Designing an antibody against a Rhodospirillales nucleotidyl transferase domain

The target is a polymerase nucleotidyl transferase domain-containing protein from Rhodospirillales, and its sequence here may cover just one domain: MRATVPPDLLDSVVAFFQPQRVILFGSRARGDDGADSDVDLLVVVDDDTPAEKVTLQAGYESRRSYRKAVDVIPVRDSVFRKKRNIVGTLSFSAAHDGVVVYERS

The binder is an antibody Fv, which starts as: VH: QVQLQQSGPELVRPGASVKMSCKASGYTFTKSTIHWVKQRPGQALEWIGMIIPLDGRATLNQKFRGKATLNVDKSSNTAYMQLSSLTSEDSAVYYCARAGDGLDYWGQGTTLTVSS VL: DIQMTQSPASLSASVGETVTITCRASENIRYDLTWYQQKQGKSPQLLVYNANTLDEGVPSRFSGSGSGTQFSLKINSLQPEDFGGYFCQHDDLGRLTFGGGTKLEVK

The predicted pose of the binder on its target:
Amino acid sequence: MRATVPPDLLDSVVAFFQPQRVILFGSRARGDDGADSDVDLLVVVDDDTPAEKVTLQAGYESRRSYRKAVDVIPVRDSVFRKKRNIVGTLSFSAAHDGVVVYERS
Amino acid sequence: QVQLQQSGPELVRPGASVKMSCKASGYTFTKSTIHWVKQRPGQALEWIGMIIPLDGRATLNQKFRGKATLNVDKSSNTAYMQLSSLTSEDSAVYYCARAGDGLDYWGQGTTLTVSS
Amino acid sequence: DIQMTQSPASLSASVGETVTITCRASENIRYDLTWYQQKQGKSPQLLVYNANTLDEGVPSRFSGSGSGTQFSLKINSLQPEDFGGYFCQHDDLGRLTFGGGTKLEVK
Repeated sequence: MRATVPPDLLDSVVAFFQPQRVILFGSRARGDDGADSDVDLLVVVDDDTPAEKVTLQAGYESRRSYRKAVDVIPVRDSVFRKKRNIVGTLSFSAAHDGVVVYERS
Repeated sequence: QVQLQQSGPELVRPGASVKMSCKASGYTFTKSTIHWVKQRPGQALEWIGMIIPLDGRATLNQKFRGKATLNVDKSSNTAYMQLSSLTSEDSAVYYCARAGDGLDYWGQGTTLTVSS
Repeated sequence: DIQMTQSPASLSASVGETVTITCRASENIRYDLTWYQQKQGKSPQLLVYNANTLDEGVPSRFSGSGSGTQFSLKINSLQPEDFGGYFCQHDDLGRLTFGGGTKLEVK
């Protein structure tokens, strides 16, 4: 399976959050999507990231110029590490079905 | 308290198959994954794969594709592993473990001896 | 695939000594490193997760450190119950890799 994220979307998200990692999950990560499939991104940010940037509104702001349906969901690193093995959480889905599409050096 | 109770030791002939079990208690079975780990005498731990009890999806180590099959029965809170086409290389202790912050709870192990 | 290289393979020490076991990852794994203890004839037990966080009930003489590619488990003032096997493990999005192990023996 090959998973891709539009480069302009990814660049916008990375510029906005300055994240540790961005993980593509959902149907695009499984490689069974069509061109119109939703893009689901989990954005793992540093724990000291301001609370206003760890919100669904911030996720929307980071991708405002992207015209297709996309979910951009920021999560603190400590929360990601806590939830990534809890079945049913977004962090679990990202960790077990996802593809890392960006990672800070 | 969280417990993973594994089935008893198995003595089998080469070429046979074996199915071992891992019964979970003390937590919500569908909220965590179960991993399977192999350890030959005096050797390191080797990851076999994991299974998601909620939907039955499994991920296997490439080395064990065609060798191991993972299943769950949600009604009995039990994970199963079947090993096929057994050889002496399969003689080992097999552990199941629950994933949390690391593999936080382990079964007692099932010893498999493959002998002609 | 990411490889975990653990050293030393074997270590002899006396009660009261301080020892350090190391684990090296072939790639940057940030803090995704777990340590286990395995006493002879027993199942492994979780010691440290996320490189430096002690599991509940683990004595404070154990400590984990490191990030990236180099990790260490330190045991201060060894107790008789600390002798046995130690393994590091990386969790790569649900796929696990174990180090080769370290056998800690009484001198």

The target's site includes a helical stretch bearing Arg81, Lys82 and Arg84, a loop from Asn85 to Val87, and another helical stretch from Phe92 to Asp97. Neighbouring strands contribute Arg21, Ile23, Val100 and Glu103.

Binder residues carry H: for the heavy chain or L: for the light, and unprefixed residues belong to the target. Numbering runs sequentially along each chain, without an antibody numbering scheme. All structures and binding changes here are computed predictions, not experimental observations. Each candidate is made from, and compared with, the best design so far.

Q: Is there any binding benefit from H:R57Y together with L:D91S?

A: None. The pair is predicted to be a major liability. H:Arg57, in CDR-H2, forms a salt bridge with Asp97, while L:Asp91, in CDR-L3, only grazes Asn85. Tyrosine cannot supply the bridge's positive charge, but the candidate has no reliable pose, and the two swaps' effects cannot be separated.

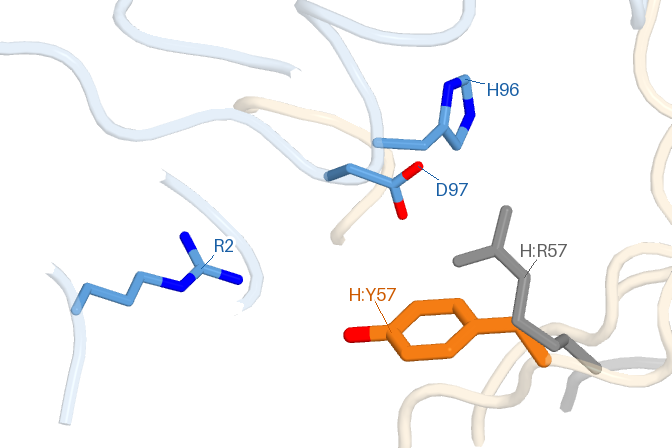
H:R57Y is shown with target Arg2, His96 and Asp97, with the old side chain gray, the new one orange and target residues blue. Dashes in these pictures mark polar contacts in a single prediction; the text counts only contacts that most of the models share.

Q: Is the H:R57S variant worth pursuing for binding?

A: No, it is predicted to bind worse. Serine is short and neutral, so it cannot replace arginine's salt bridge to Asp97. The model fails to settle on a pose, but this single swap suggests that the charge pair matters.

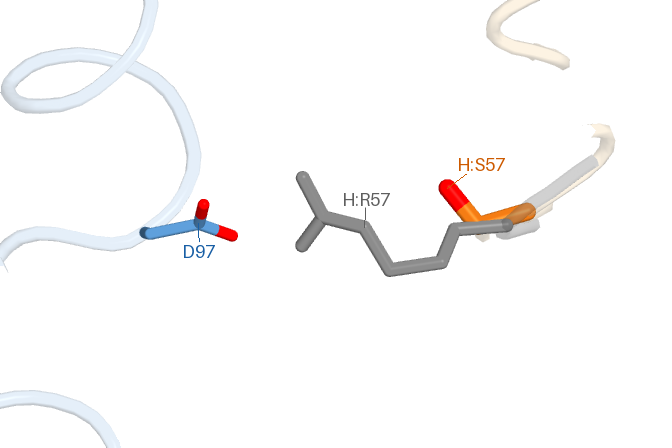
H:R57S is shown with target Asp97.

Q: For the H:R57M variant, in which direction, if any, does binding change?

A: Steeply downward, by prediction, again without a dependable pose. Methionine keeps much of arginine's length but none of its charge. Reach alone therefore seems insufficient opposite Asp97, and H:Arg57 stays.

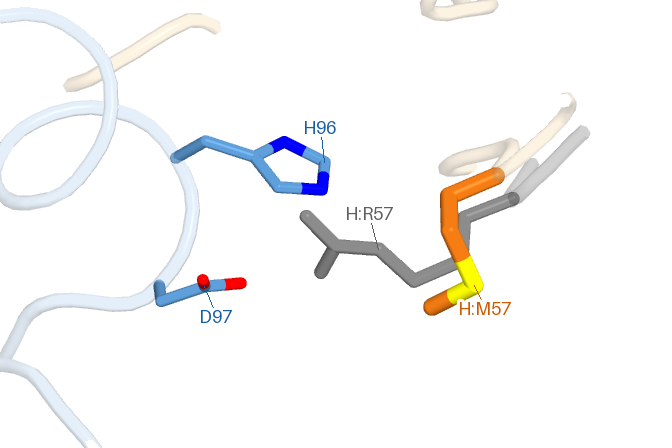
H:R57M is shown with target His96 and Asp97.

Q: Is H:D101S a stronger binder than the best design so far, or a weaker one?

A: Neither; it is predicted to bind about equally. H:Asp101, in CDR-H3, forms a salt bridge with Lys82, whereas serine makes no lasting contact. This bridge seems dispensable, perhaps because water competes well for both charges. The swap is not kept.

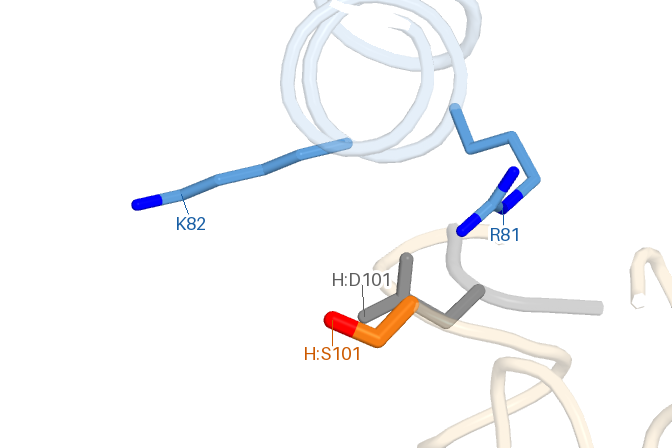
H:D101S is shown with target Arg81 and Lys82.

Q: Is it true that L:N50L would leave binding unaffected?

A: No, predicted binding drops sharply. L:Asn50, in CDR-L2, rests against Arg81. Leucine is bulkier and nonpolar and may fit poorly beside that arginine, though no trustworthy pose is available to show how.

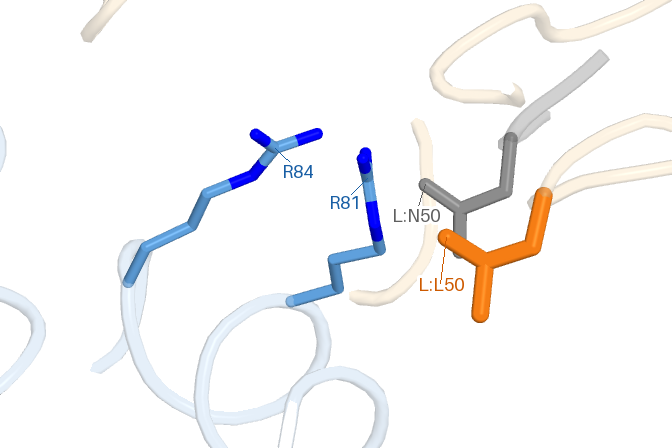
L:N50L is shown with target Arg81 and Arg84.

Q: Does binding gain anything from H:L54M with L:N50K?

A: Nothing; the model predicts a severe loss and cannot place the antibody with confidence. Before the swaps, H:Leu54 in CDR-H2 lies against Val87, and L:Asn50 against Arg81. Lysine would bring a long, positive side chain to an already positive patch, a plausible problem, but the methionine may share the blame.

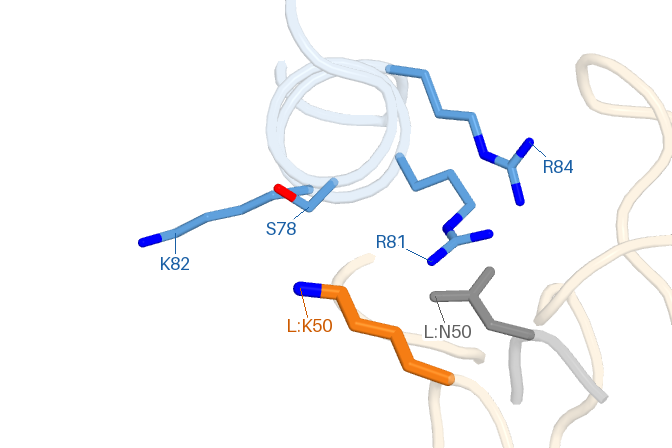
L:N50K is shown with target Ser78, Arg81, Lys82 and Arg84.

Q: Is L:Y31V worth pursuing for binding?

A: Yes, it is predicted to bind better. L:Tyr31, in CDR-L1, has no consistent target contact, while valine packs against Arg81. A compact hydrocarbon group may sit more easily along arginine's side chain than the large ring does. L:Y31V is carried forward.

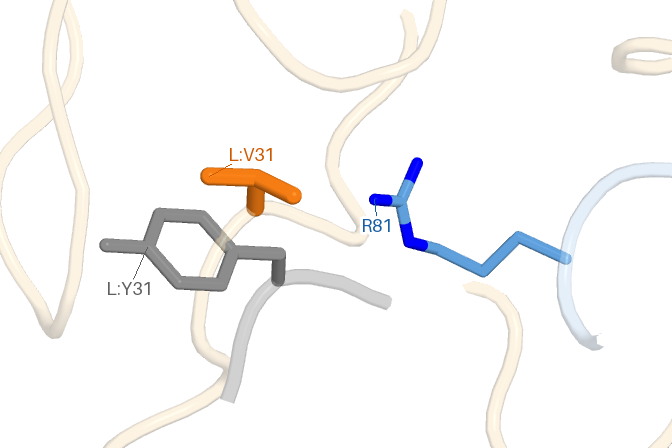
L:Y31V is shown with target Arg81.

Q: Which way, if at all, does L:D91E move binding?

A: Strongly upward, in the prediction. L:Asp91 only brushes Arg84 and Asn85. Glutamate, one carbon longer, packs against Arg84, forms a salt bridge with it and hydrogen-bonds to Asn85. The extra reach probably delivers the same negative charge to where it is useful.

Elsewhere, L:Asp32 gains packing on Arg81 and L:Asp92 a salt bridge with Arg21, while H:Ile52 loses its packing on Val87. L:D91E joins L:Y31V in the best design so far.

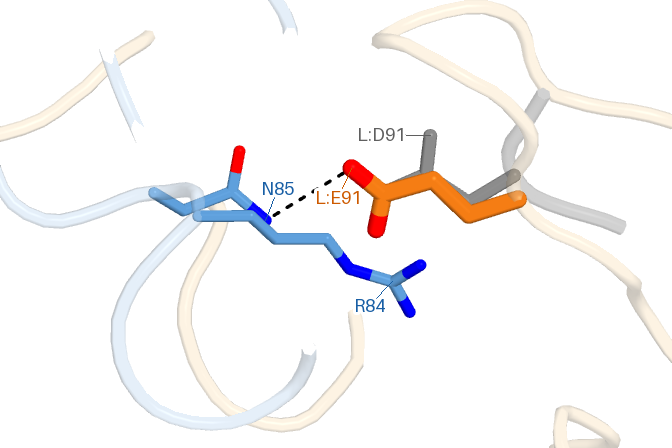
L:D91E is shown with target Arg84 and Asn85.

Q: On this background, does L:N50L make a stronger binder or a weaker one?

A: A much weaker one, as modelled. L:Asn50 now hydrogen-bonds to Arg81, which leucine's side chain cannot do, and once more no reliable pose emerges. The repeated result suggests that leucine suits this spot poorly, but does not establish that the hydrogen bond is needed.

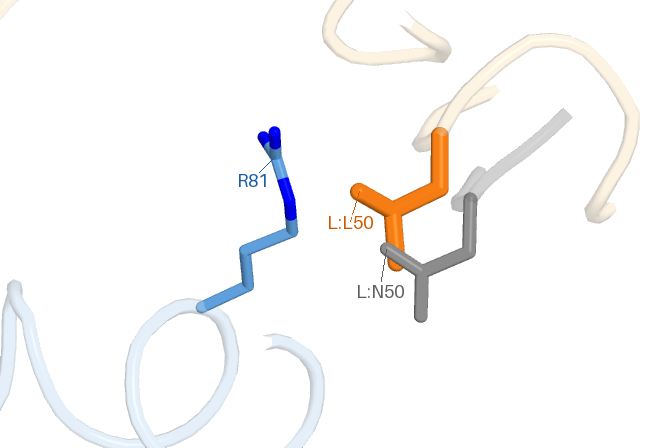
L:N50L is shown with target Arg81.

Q: Would L:L93T leave binding unaffected?

A: No, computed binding falls a long way. L:Leu93, in CDR-L3, packs against Ala95, while the shorter, more polar threonine only skims Ala95 and His96. Lost hydrophobic contact is a likely cause.

The interface also shifts. L:Glu91 stops packing on Arg84, and L:Arg30 loses its packing on Gln20 and nears the like-charged Arg81. L:Asp32 trades packing on Arg81 for a salt bridge, and H:Ile52 regains Val87.

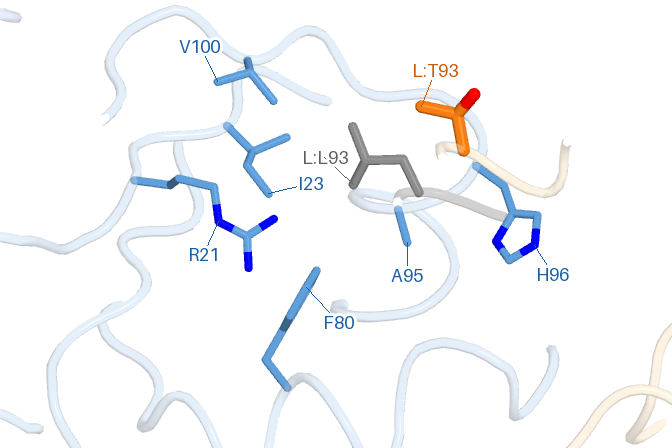
L:L93T is shown with target Arg21, Ile23, Phe80, Ala95, His96 and Val100.

Q: Is there any binding benefit from H:S32Y plus L:D92G?

A: None. The pair is a predicted liability. At H:32, in CDR-H1, tyrosine touches Asn85 and Val87 as faintly as serine does. Glycine at L:92 gives up the salt bridge to Arg21, while H:Ile52 recovers its contact with Val87. The missing bridge is the more visible explanation, but neither swap is tested alone.

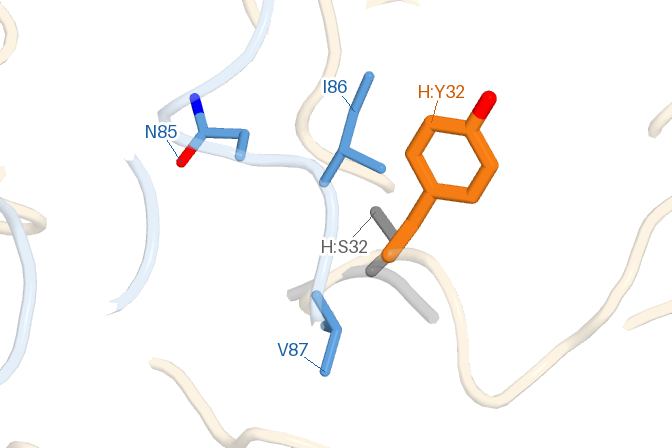
H:S32Y is shown with target Asn85, Ile86 and Val87.

Q: Is the H:A99T variant worth pursuing for binding?

A: No, it is expected to bind far worse. Alanine and threonine both pack against Asn85 from CDR-H3, so that contact does not explain the loss. The wider interface shifts as it does with L:L93T, including the loss of L:Glu91's packing on Arg84 and the approach of L:Arg30 to Arg81. Threonine's branch may nudge the antibody out of its preferred position.

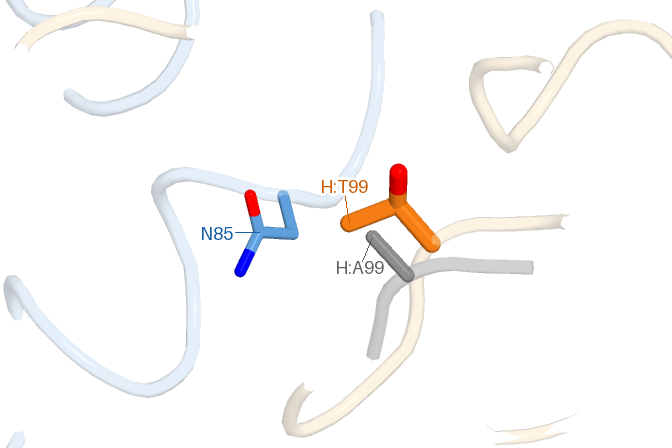
H:A99T is shown with target Asn85.

Q: For L:N50G combined with L:L93M, what is the direction of any change in binding?

A: Upward: predicted binding improves. Glycine at L:50 gives up the hydrogen bond to Arg81 and hardly touches it. Methionine at L:93 keeps leucine's contact with Ala95 and also reaches Ile23, Gly98 and Val100, a nonpolar patch that should suit a long, flexible side chain. Meanwhile, H:Asp101 exchanges its salt bridge with Lys82 for packing.

The broader contact is a plausible source of the gain, but neither swap can be credited alone. Since glycine is tolerated here, the earlier trouble at L:50 may reflect bulk more than the loss of asparagine. Both swaps are carried forward.

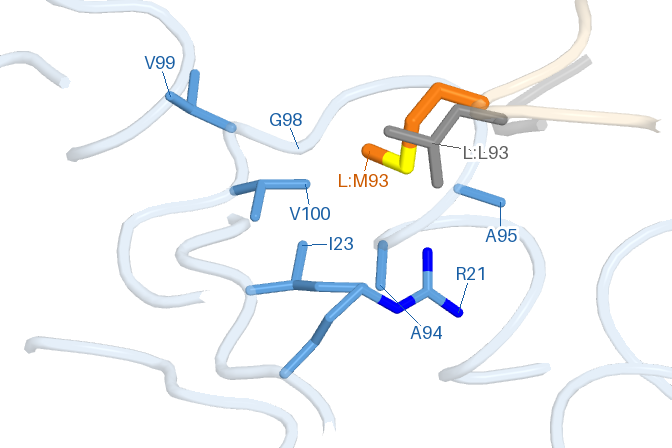
L:L93M is shown with target Arg21, Ile23, Ala94, Ala95, Gly98, Val99 and Val100.

Q: Which better describes L:G94L, a stronger binder or a weaker one?

A: A weaker one, by prediction. L:Gly94, in CDR-L3, lightly touches Ala95 and His96. Leucine packs against His96, but H:Met50 loses its own contact there, so the new side chain may merely displace an existing partner. H:Asp101 also returns from packing on Lys82 to a salt bridge.

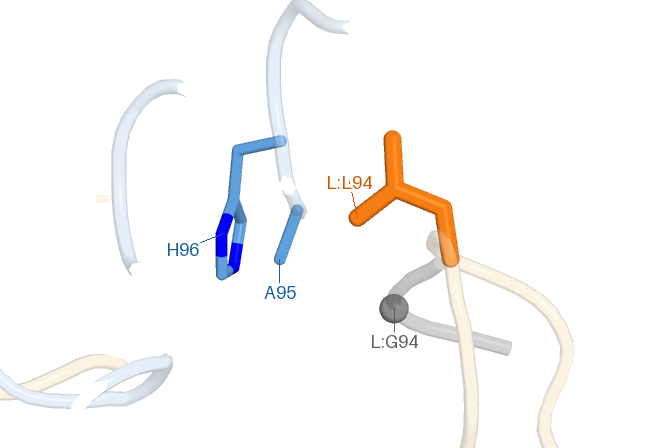
L:G94L is shown with target Ala95 and His96.

Q: Is it true that L:E91R would leave binding as it is?

A: No, modelled binding drops steeply. L:Glu91 holds Arg84 through a salt bridge, packing and a backbone hydrogen bond, and also hydrogen-bonds to Asn85. Arginine still packs on Arg84 and hydrogen-bonds to Asn85 and now His96, but the bridge and backbone bond are gone, as is H:Asp101's packing on Lys82. Placing a positive charge beside Arg84 probably outweighs the new hydrogen bond.

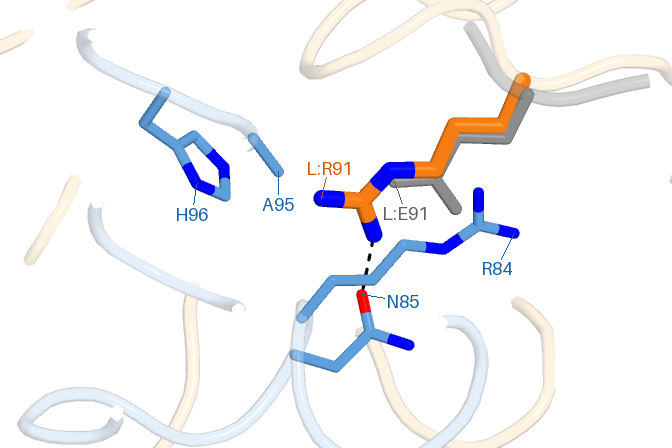
L:E91R is shown with target Arg84, Asn85, Ala95 and His96.

Q: Is there any binding benefit from L:G94Y?

A: No appreciable benefit or harm is predicted. Tyrosine turns glycine's faint contacts into packing on His96, while H:Asp101 stops packing on Lys82. Unlike leucine, it leaves H:Met50's contact intact, which may explain why it is tolerated despite its size. L:Gly94 stays.

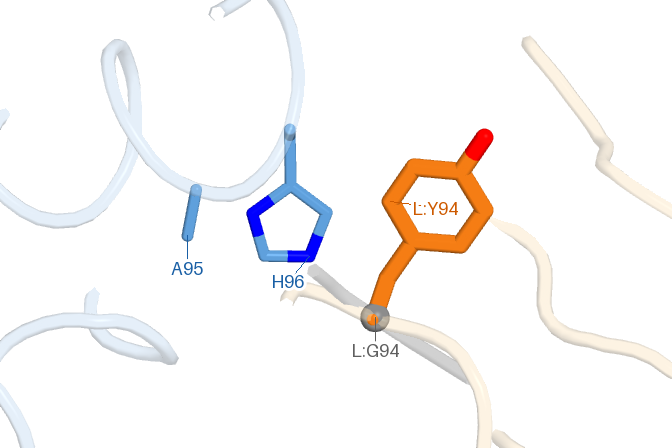
L:G94Y is shown with target Ala95 and His96.

Q: Is the H:K31R variant worth pursuing?

A: Not for binding, which is predicted to be essentially unchanged. This CDR-H1 position hydrogen-bonds to Val87 backbone to backbone, and arginine does so just as lysine does. The side chain has no direct part in that bond, and the swap is not kept.

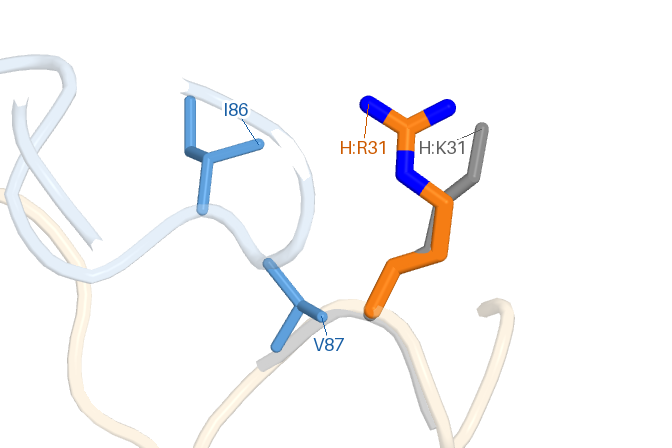
H:K31R is shown with target Ile86 and Val87.

The best design overall carries L:Y31V, L:N50G, L:D91E and L:L93M, with an unchanged heavy chain. It has a confidently modelled interface and is predicted to bind far better than the starting antibody.

Final sequence: VH: QVQLQQSGPELVRPGASVKMSCKASGYTFTKSTIHWVKQRPGQALEWIGMIIPLDGRATLNQKFRGKATLNVDKSSNTAYMQLSSLTSEDSAVYYCARAGDGLDYWGQGTTLTVSS VL: DIQMTQSPASLSASVGETVTITCRASENIRVDLTWYQQKQGKSPQLLVYGANTLDEGVPSRFSGSGSGTQFSLKINSLQPEDFGGYFCQHEDMGRLTFGGGTKLEVK

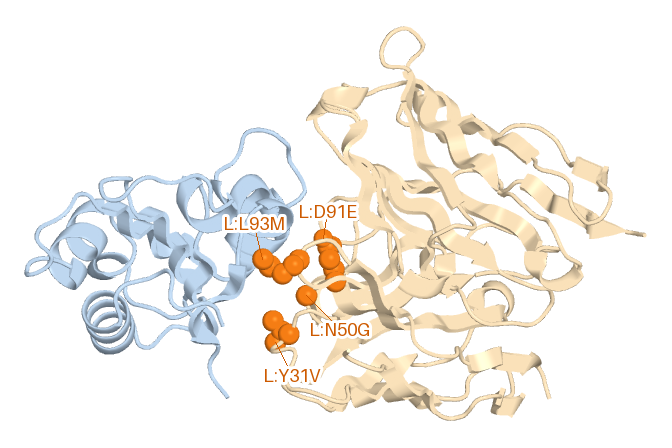
The whole final complex is shown with the target pale blue, the binder pale orange and side chains that differ from the start as orange spheres.

The predictions favor well-placed charge partners: arginine at H:57 for Asp97, and glutamate at L:91, long enough to engage Arg84 and Asn85. L:Asp32 also pairs with Arg84, L:Asp92 with Arg21 and L:Arg30 with Glu103, though none is tested alone. H:Asp101, which finally pairs with Arg81, appears less important.

They also favor a long hydrophobic side chain at L:93 for the patch around Ile23, Ala95 and Val100, and compact residues at L:31, L:50 and H:99. Valine at L:31 helps when introduced, although its Arg81 contact is not evident in the final model. The heavy chain completes the interface, with H:Thr33 and H:Ile52 on Phe92, H:Met50 on His96, H:Leu54 on Val87, and backbone hydrogen bonds from H:Lys31 to Val87 and H:Gly100 to Asn85.

The changes to avoid, on these predictions, are a neutral residue at H:57, a positive charge at L:91, bulky side chains at L:50, threonine at L:93 or H:99, and a side chain at L:94 that displaces H:Met50 from His96.